User: The target is Immunity protein 53 from Eubacteriales.
Target sequence: MSIDKFWIAYEYDREKMTAERVYRYDHGLMERKKIDGTWFEEREALCIFCGEDWDYEDITEEEANKITVKF
Starting nanobody, numbered sequentially: QVQLVESGGGLVQAGGSLRLSCAASGRTDSIKAMGWFRQAPGKEREIVGAIRWITGHTYYADSVRGRVTISRDYAQNTVYLQMNSLKPEDTAVYYCAANVGPYTRYGRKIEAYDYWGQGTQVTVSS

A model of the two together, with the target as the first chain:
């Protein structure tokens, strides 16, 4: 299994399927979900993994596609 | 339904290095984070560090920061604790633990860990 792809969510509410922020990662490309459901590259978010902030949940691709971001 | 087995403990001189391993078996697809903890004689069990299983994101306690590295072998369901510049105060039983969710964001706290290994003794002589 490859771990070159993952999805994460901040302030994820599993019951409402909402989150403050949603990211997807694929072989070094880090993208953030927009309120309209499209994605844009946010290289600055790669710094998440350099710090101690663990305030996100690992989610599936299916969850990432269904989640409504608040902002 | 996750079993964890630590290995690699032993006696080492101050300033030395040691690598601990923790092999997971059972429902390993449920693992979201792995943690290393330690308990010295007469003290409470404390976190050494942790790793998010999918992202590889690590956390280290201040007492060991800069001296330890946690890594994982995703294919072998194994997590490692590399300890360098060991001090007598690092003497403890070291435990591996697993978080299986649903809230992995609390994985810096002992209460977040659902499954535990039996521990491996590390003794650092002065």
């Amino acid at each position: 299994m490859s771990i070159d792809k993952f999805w994460i969510a901040y302030e994820y509410d599993r019951e409402k399927m909402t989150a403050e922020r949603v990211y997807r990662y694929d072989h070094g490309l880090m993208e953030r979900k927009k309120i309209d459901g499209t994605w844009f590259e946010e290289r600055e978010a790669l710094c998440i993994f350099c710090g101690e902030d663990w305030d996100y949940e690992d989610i599936t691709e299916e969850e990432a596609n269904k989640i409504t971001v608040k902002f | 339904q996750v079993q964890l087995v630590e290995s690699g403990g032993g006696l080492v001189q101050a300033g030395g290095s040691l690598r601990l391993s923790c092999a997971a078996s059972g429902r390993t697809d449920s693992i979201k984070a792995m943690g290393w903890f330690r308990q010295a004689p007469g003290k409470e069990r404390e976190i050494v560090g942790a790793i998010r299983w999918i992202t590889g994101h690590t956390y280290y306690a201040d007492s060991v920061r800069g001296r330890v590295t946690i890594s994982r072998d995703y294919a072998q369901n194994t997590v490692y604790l590399q300890m360098n510049s060991l001090k007598p105060e690092d003497t403890a039983v070291y435990y591996c633990a697993a978080n299986v969710g649903p809230y992995t964001r609390y994985g810096r706290k002992i209460e977040a860990y659902d499954y535990w290994g039996q521990g491996t003794q590390v003794t650092v002589s002065s």

Advisor: All structures and binding outcomes here are computed predictions, not measurements.

User: The first step is T58P+T104G. In the binder, CDR2's Thr58 grazes target Gly51 and Trp54, and the backbone of CDR3's Thr104 hydrogen-bonds to target Glu57.

Advisor: The variant comes out far behind in the prediction, with no reliable pose. Proline restricts a backbone and glycine loosens one, so either loop might shift. The starting design remains the template.

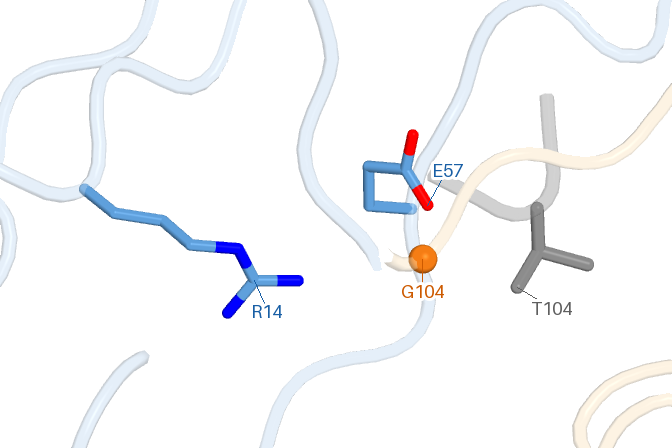
T104G overlaid on the earlier pose near target Arg14 and Glu57, with the old side chain gray, the new orange and target residues blue. These views use one predicted model apiece and draw its polar contacts as dashes; the text follows the consensus of the predictions, so the two can differ.

User: What about R105T+G107F in CDR3? Arg105 lies against target Asp55 and holds Glu57 by a salt bridge and a backbone hydrogen bond. Gly107 brushes target Trp54.

Advisor: The modelled interaction gets much weaker, and the pose is uncertain. Threonine removes a positive charge facing acidic residues, while phenylalanine may crowd the loop.

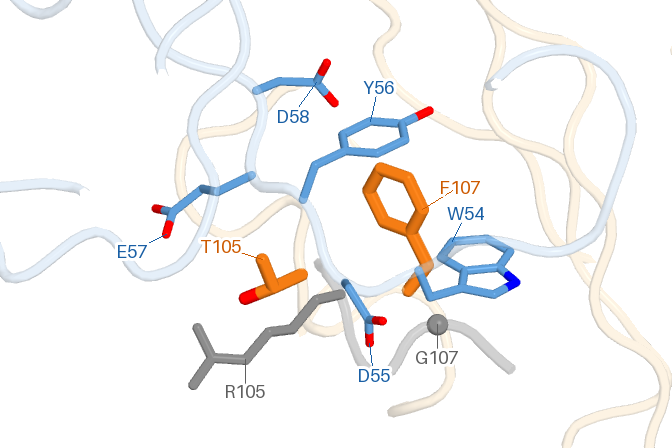
R105T+G107F beside target residues Trp54 through Asp58.

User: Next is T58P+Y103H. Thr58 grazes target Gly51 and Trp54, and CDR3's Tyr103 just reaches target Glu57.

Advisor: This pair comes out ahead in the prediction and becomes the template. Pro58's backbone hydrogen-bonds to Trp54, His103 still just reaches Glu57, and binder Tyr59 loses its packing on target Glu52. The new bond may help, but neither mutation is isolated.

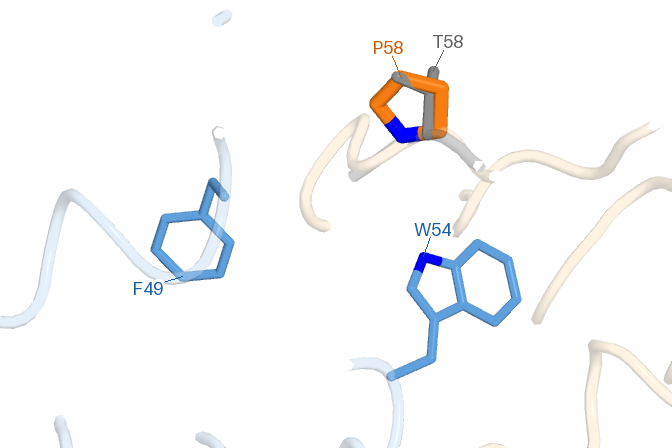
T58P with target Phe49 and Trp54.

User: And H103N, replacing that lightly touching histidine?

Advisor: The prediction is about level, so the template keeps His103. Asparagine skims target Arg14 and Glu57. Such light contacts may give little reason to prefer either polar side chain.

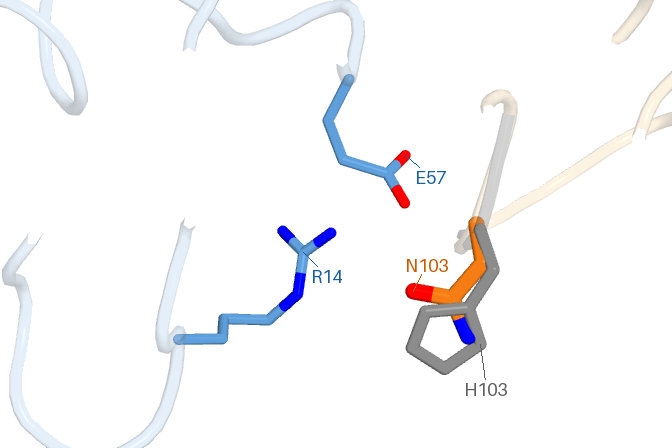
H103N near target Arg14 and Glu57.

User: Now Y59E+R108Y. CDR2's Tyr59 rests on target Trp54. So does CDR3's Arg108, which also salt-bridges Asp55 and hydrogen-bonds to Glu52's backbone.

Advisor: Predicted binding is far weaker, without a dependable pose. The pair trades an aromatic ring for an acid and removes a positive charge, probably a poor match for a tryptophan flanked by acids.

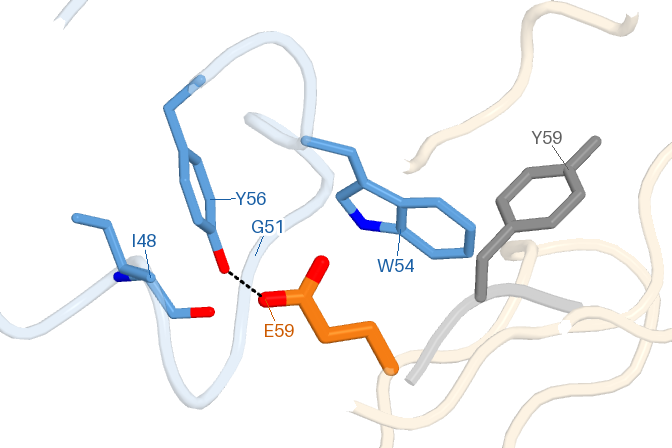
Y59E with target Ile48, Gly51, Trp54 and Tyr56.

User: How does R52M+Y59D fare? CDR2's Arg52 packs against target Trp54 and Tyr56, hydrogen-bonds to both backbones and salt-bridges Asp58. Tyr59 rests on Trp54.

Advisor: It falls far behind in the prediction, with no settled placement. Methionine can pack but lacks arginine's charge and hydrogen-bond donors, and aspartate may be repelled by nearby acids.

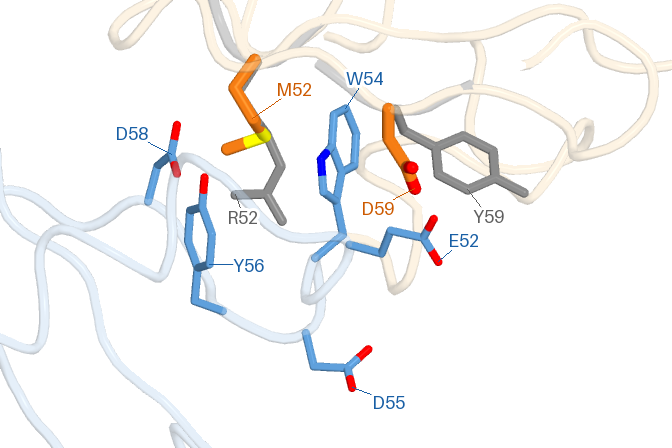
R52M+Y59D overlaid on the earlier pose, with target Glu52, Trp54, Asp55, Tyr56 and Asp58.

User: What about T104G alone? Thr104 now hydrogen-bonds to target Glu57 and to the backbone of Asp58, and packs against Asp58.

Advisor: The modelled interaction gets stronger, making this the template. Gly104 only brushes target Trp54, and binder Arg105 loses its backbone bond to Glu57. Lost contacts don't explain a gain, though glycine may let the loop relax. This design differs from the first step's variant only by His103, so context evidently matters.

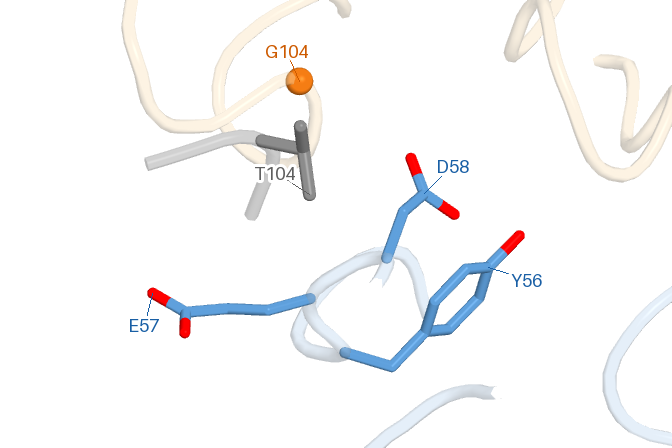
T104G beside target Tyr56, Glu57 and Asp58.

User: Next comes P102S+G107A in CDR3. Pro102 has no lasting target contact, and Gly107 brushes target Trp54.

Advisor: That comes out behind in the prediction. Ala107 packs on Trp54 and Ser102 makes no steady contact, while binder His103 loses a hydrogen bond it makes to target Glu57 in the template. Proline may have been positioning its neighbor.

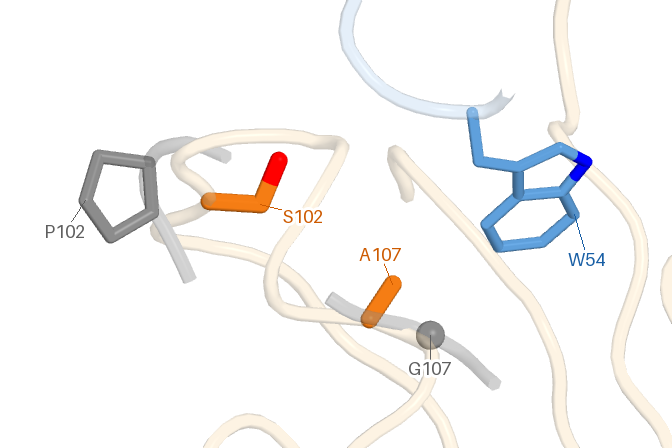
P102S+G107A with target Trp54.

User: And P102S+A112V? Neither CDR3 residue consistently touches the target.

Advisor: Here the modelled interaction weakens greatly. Ser102 grazes target Arg14 and Glu57, and Val112 stays out of contact. Binder His57 gains a backbone bond to Trp54 and Arg105 a salt bridge to Glu11, but His103 again loses Glu57. The loop may be rearranging unfavorably.

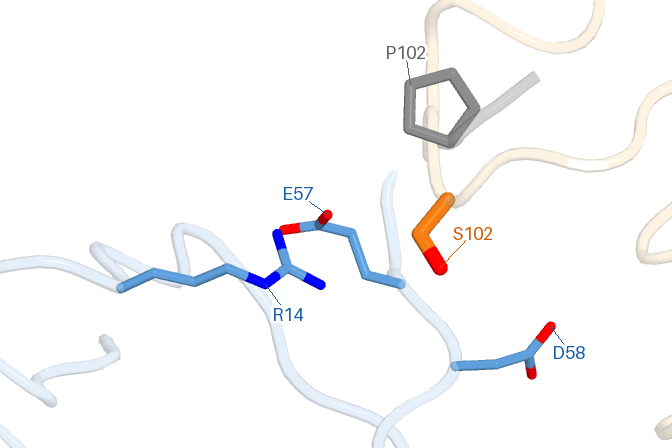
P102S near target Arg14, Glu57 and Asp58.

User: What happens with K32R+W53L? Lys32 in CDR1 and Trp53 in CDR2 also lack steady target contacts.

Advisor: The variant lands far behind in the prediction, with no trustworthy pose. Direct contacts offer no explanation, though the binder's own loop packing could be disturbed.

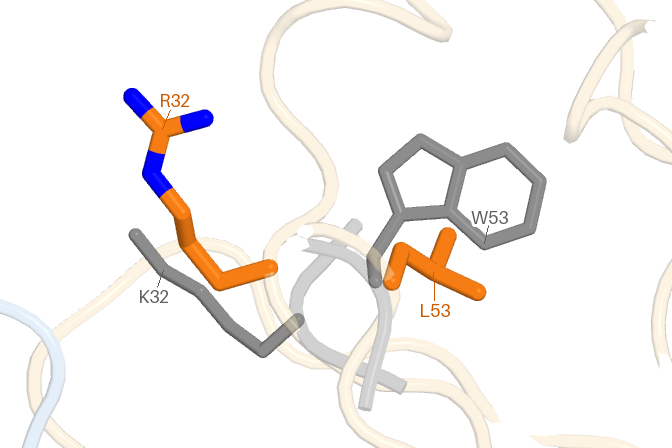
K32R+W53L, with no target residue close enough to draw.

User: Then R105Y+G107F? Arg105 lies against target Asp55, and Gly107 brushes Trp54.

Advisor: Modelled binding is much weaker, and no clear pose emerges. As in the second step, lost charge and added bulk come together, so either could be responsible.

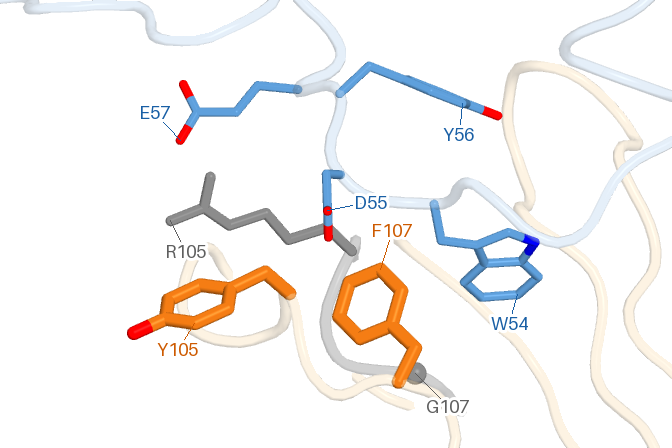
R105Y+G107F overlaid on the earlier pose, beside target Trp54 through Glu57.

User: Consider R52F+R105Y. Arg52 grips target Trp54, Tyr56 and Asp58, while Arg105 lies against Asp55.

Advisor: The prediction puts it far behind, with the placement unresolved. Aromatic rings offer packing but no positive charge, which this acidic loop probably needs.

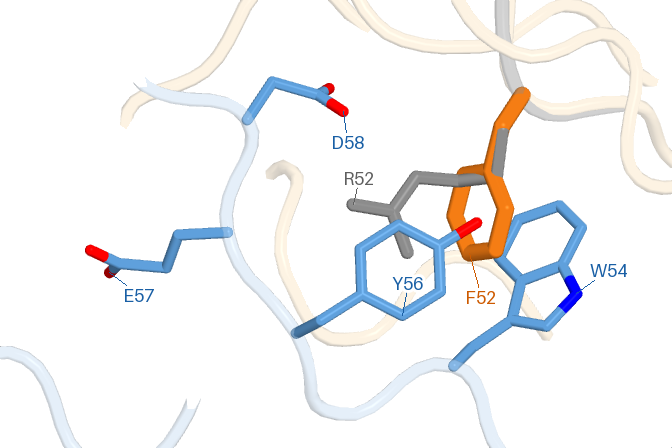
R52F overlaid on the earlier pose, with target Trp54, Tyr56, Glu57 and Asp58.

User: What does P102S do by itself, given that Pro102 has no steady target contact?

Advisor: The modelled interaction gets far weaker, leaving no reliable pose. This isolates the mutation and fits both earlier Ser102 variants: proline's rigid ring probably holds CDR3 in a useful shape.

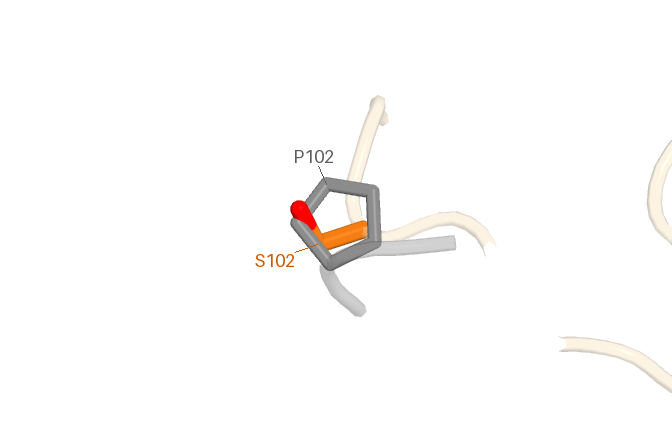
P102S overlaid on the earlier pose, with no target residue close enough to draw.

User: Next is A33V+R52I. CDR1's Ala33 lightly touches target Trp54, and Arg52 bonds to Trp54, Tyr56 and Asp58.

Advisor: It trails by a wide margin in the prediction, and its pose is uncertain. Isoleucine cannot reproduce arginine's polar bonds, and valine might crowd Trp54.

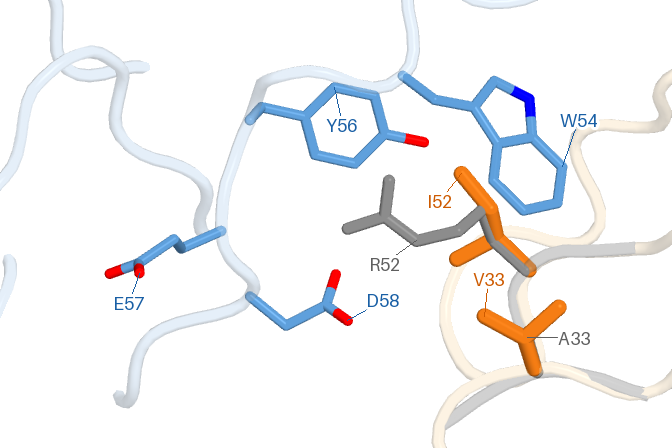
A33V+R52I overlaid on the earlier pose, with target Trp54, Tyr56, Glu57 and Asp58.

User: And R52M+H57I? Arg52 has those same bonds. CDR2's His57 packs on target Ile48, Phe49 and Trp54, and hydrogen-bonds to Tyr56 and the backbones of Ile48 and Gly51.

Advisor: Predicted binding drops sharply, with no convincing pose. Both replacements are hydrophobic, so they probably leave the target's polar groups without partners.

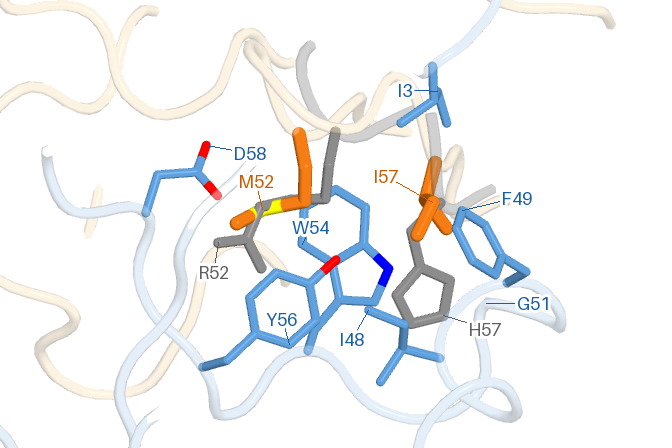
R52M+H57I among target Ile3, Ile48, Phe49, Gly51, Trp54, Tyr56 and Asp58.

User: How about K32R alone? Lys32 makes no lasting contact with the target.

Advisor: It comes out far behind in the prediction and lacks a dependable pose. The charge is unchanged, and the contacts don't explain the loss.

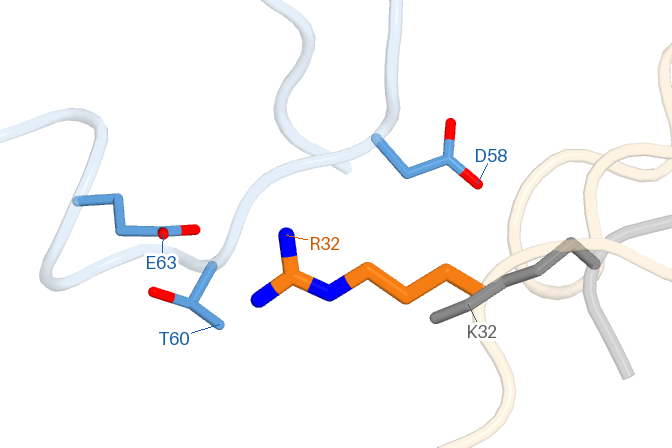
K32R near target Asp58, Thr60 and Glu63.

User: Now A33I, where alanine lightly touches target Trp54?

Advisor: The modelled interaction gets weaker. Ile33 packs on Trp54, binder His57 and Pro102 gain backbone bonds to target Trp54 and Arg14 respectively, and binder Asp62 no longer sits near the like-charged Glu52. However, Arg52 loses its salt bridge to Asp58, and His103 its bond to Glu57. The extra bulk may displace more valuable contacts.

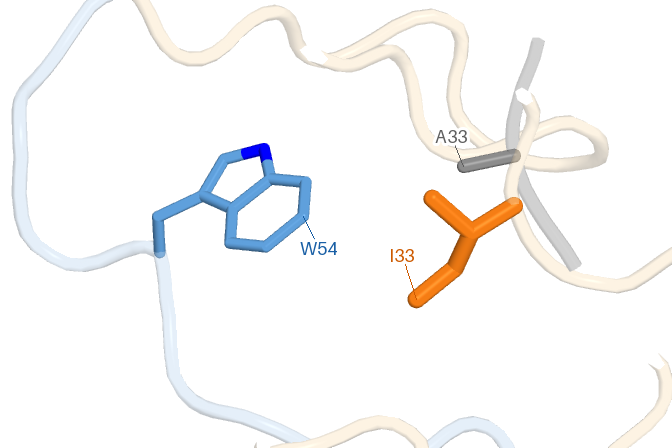
A33I beside target Trp54.

User: What about K32R+G107A? Lys32 has no steady contact, and Gly107 brushes target Trp54.

Advisor: Together they come out ahead in the prediction and become the template. Arg32 just reaches target Asp58, and Ala107 still only brushes Trp54. Since K32R alone fell far behind, alanine appears to change its effect, perhaps by steadying CDR3. These faint contacts don't establish how.

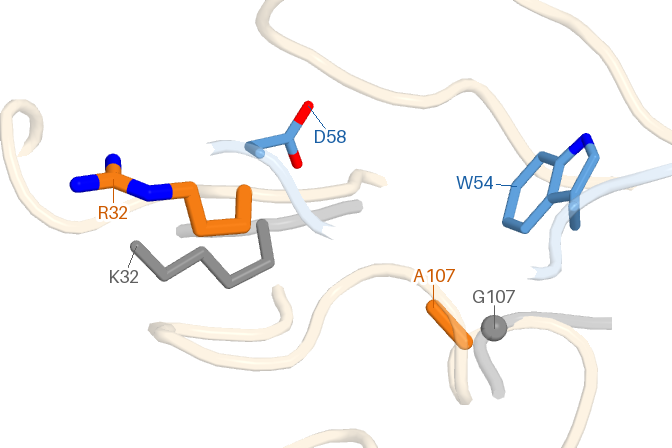
K32R+G107A with target Trp54 and Asp58.

User: And I51P+Y59G in CDR2? Ile51 grazes target Trp54, and Tyr59 rests on it.

Advisor: The modelled interaction becomes much weaker, with no settled pose. Proline may distort the strand, while glycine removes the ring lying against Trp54.

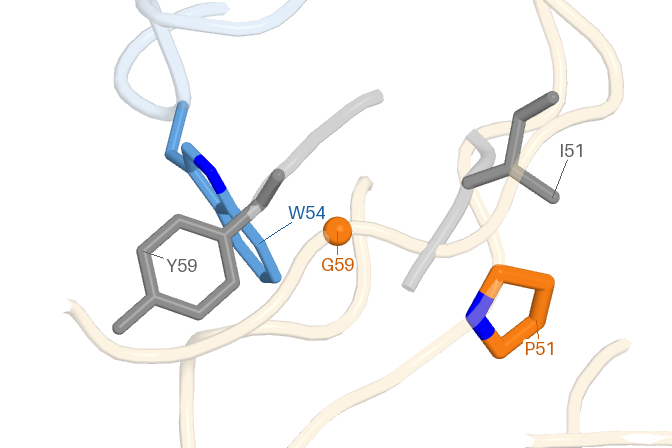
I51P+Y59G beside target Trp54.

User: Which design is best overall, and what does this target want?

Advisor: The best carries K32R+T58P+Y103H+T104G+G107A. It comes out far ahead of the start in the prediction, with a confidently modelled interface.
Final sequence: QVQLVESGGGLVQAGGSLRLSCAASGRTDSIRAMGWFRQAPGKEREIVGAIRWITGHPYYADSVRGRVTISRDYAQNTVYLQMNSLKPEDTAVYYCAANVGPHGRYARKIEAYDYWGQGTQVTVSS

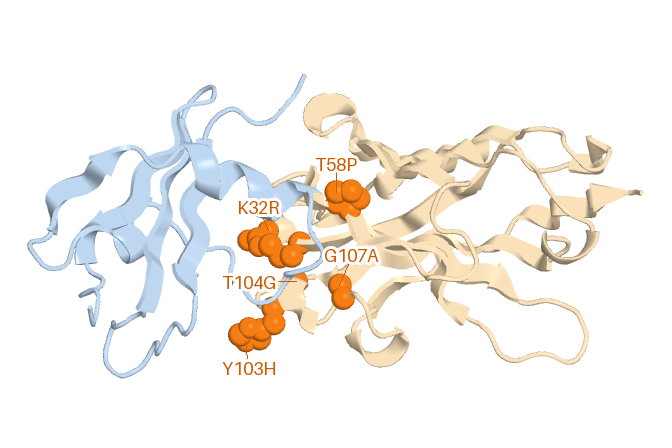
The final complex, with the target pale blue, the binder pale orange and changed side chains as orange spheres.

The predictions favor surrounding target Trp54 with binder Ala50, Arg52, His57, Tyr59 and Arg108, and meeting the nearby acids with arginines. Binder Arg52 pairs with target Asp58, Arg105 with Glu57, Arg108 with Asp55 and framework Arg65 with Glu52.

Binder His57 and Thr55 combine packing with hydrogen bonds to target Tyr56, and His103 bonds to Glu57. Binder Ile54 covers target Ile3 and Phe6, and Tyr74 also meets Ile3, which suggests keeping hydrophobic side chains there.

Loop shape seems to matter too. The predictions favor Pro102, a small residue at 33, Gly104 in the presence of Pro58 and His103, and Arg32 together with Ala107. They disfavor variants that remove the interface arginines, His57 or Tyr59, or put phenylalanine at 107, although those mutations all come in pairs and their individual costs remain uncertain.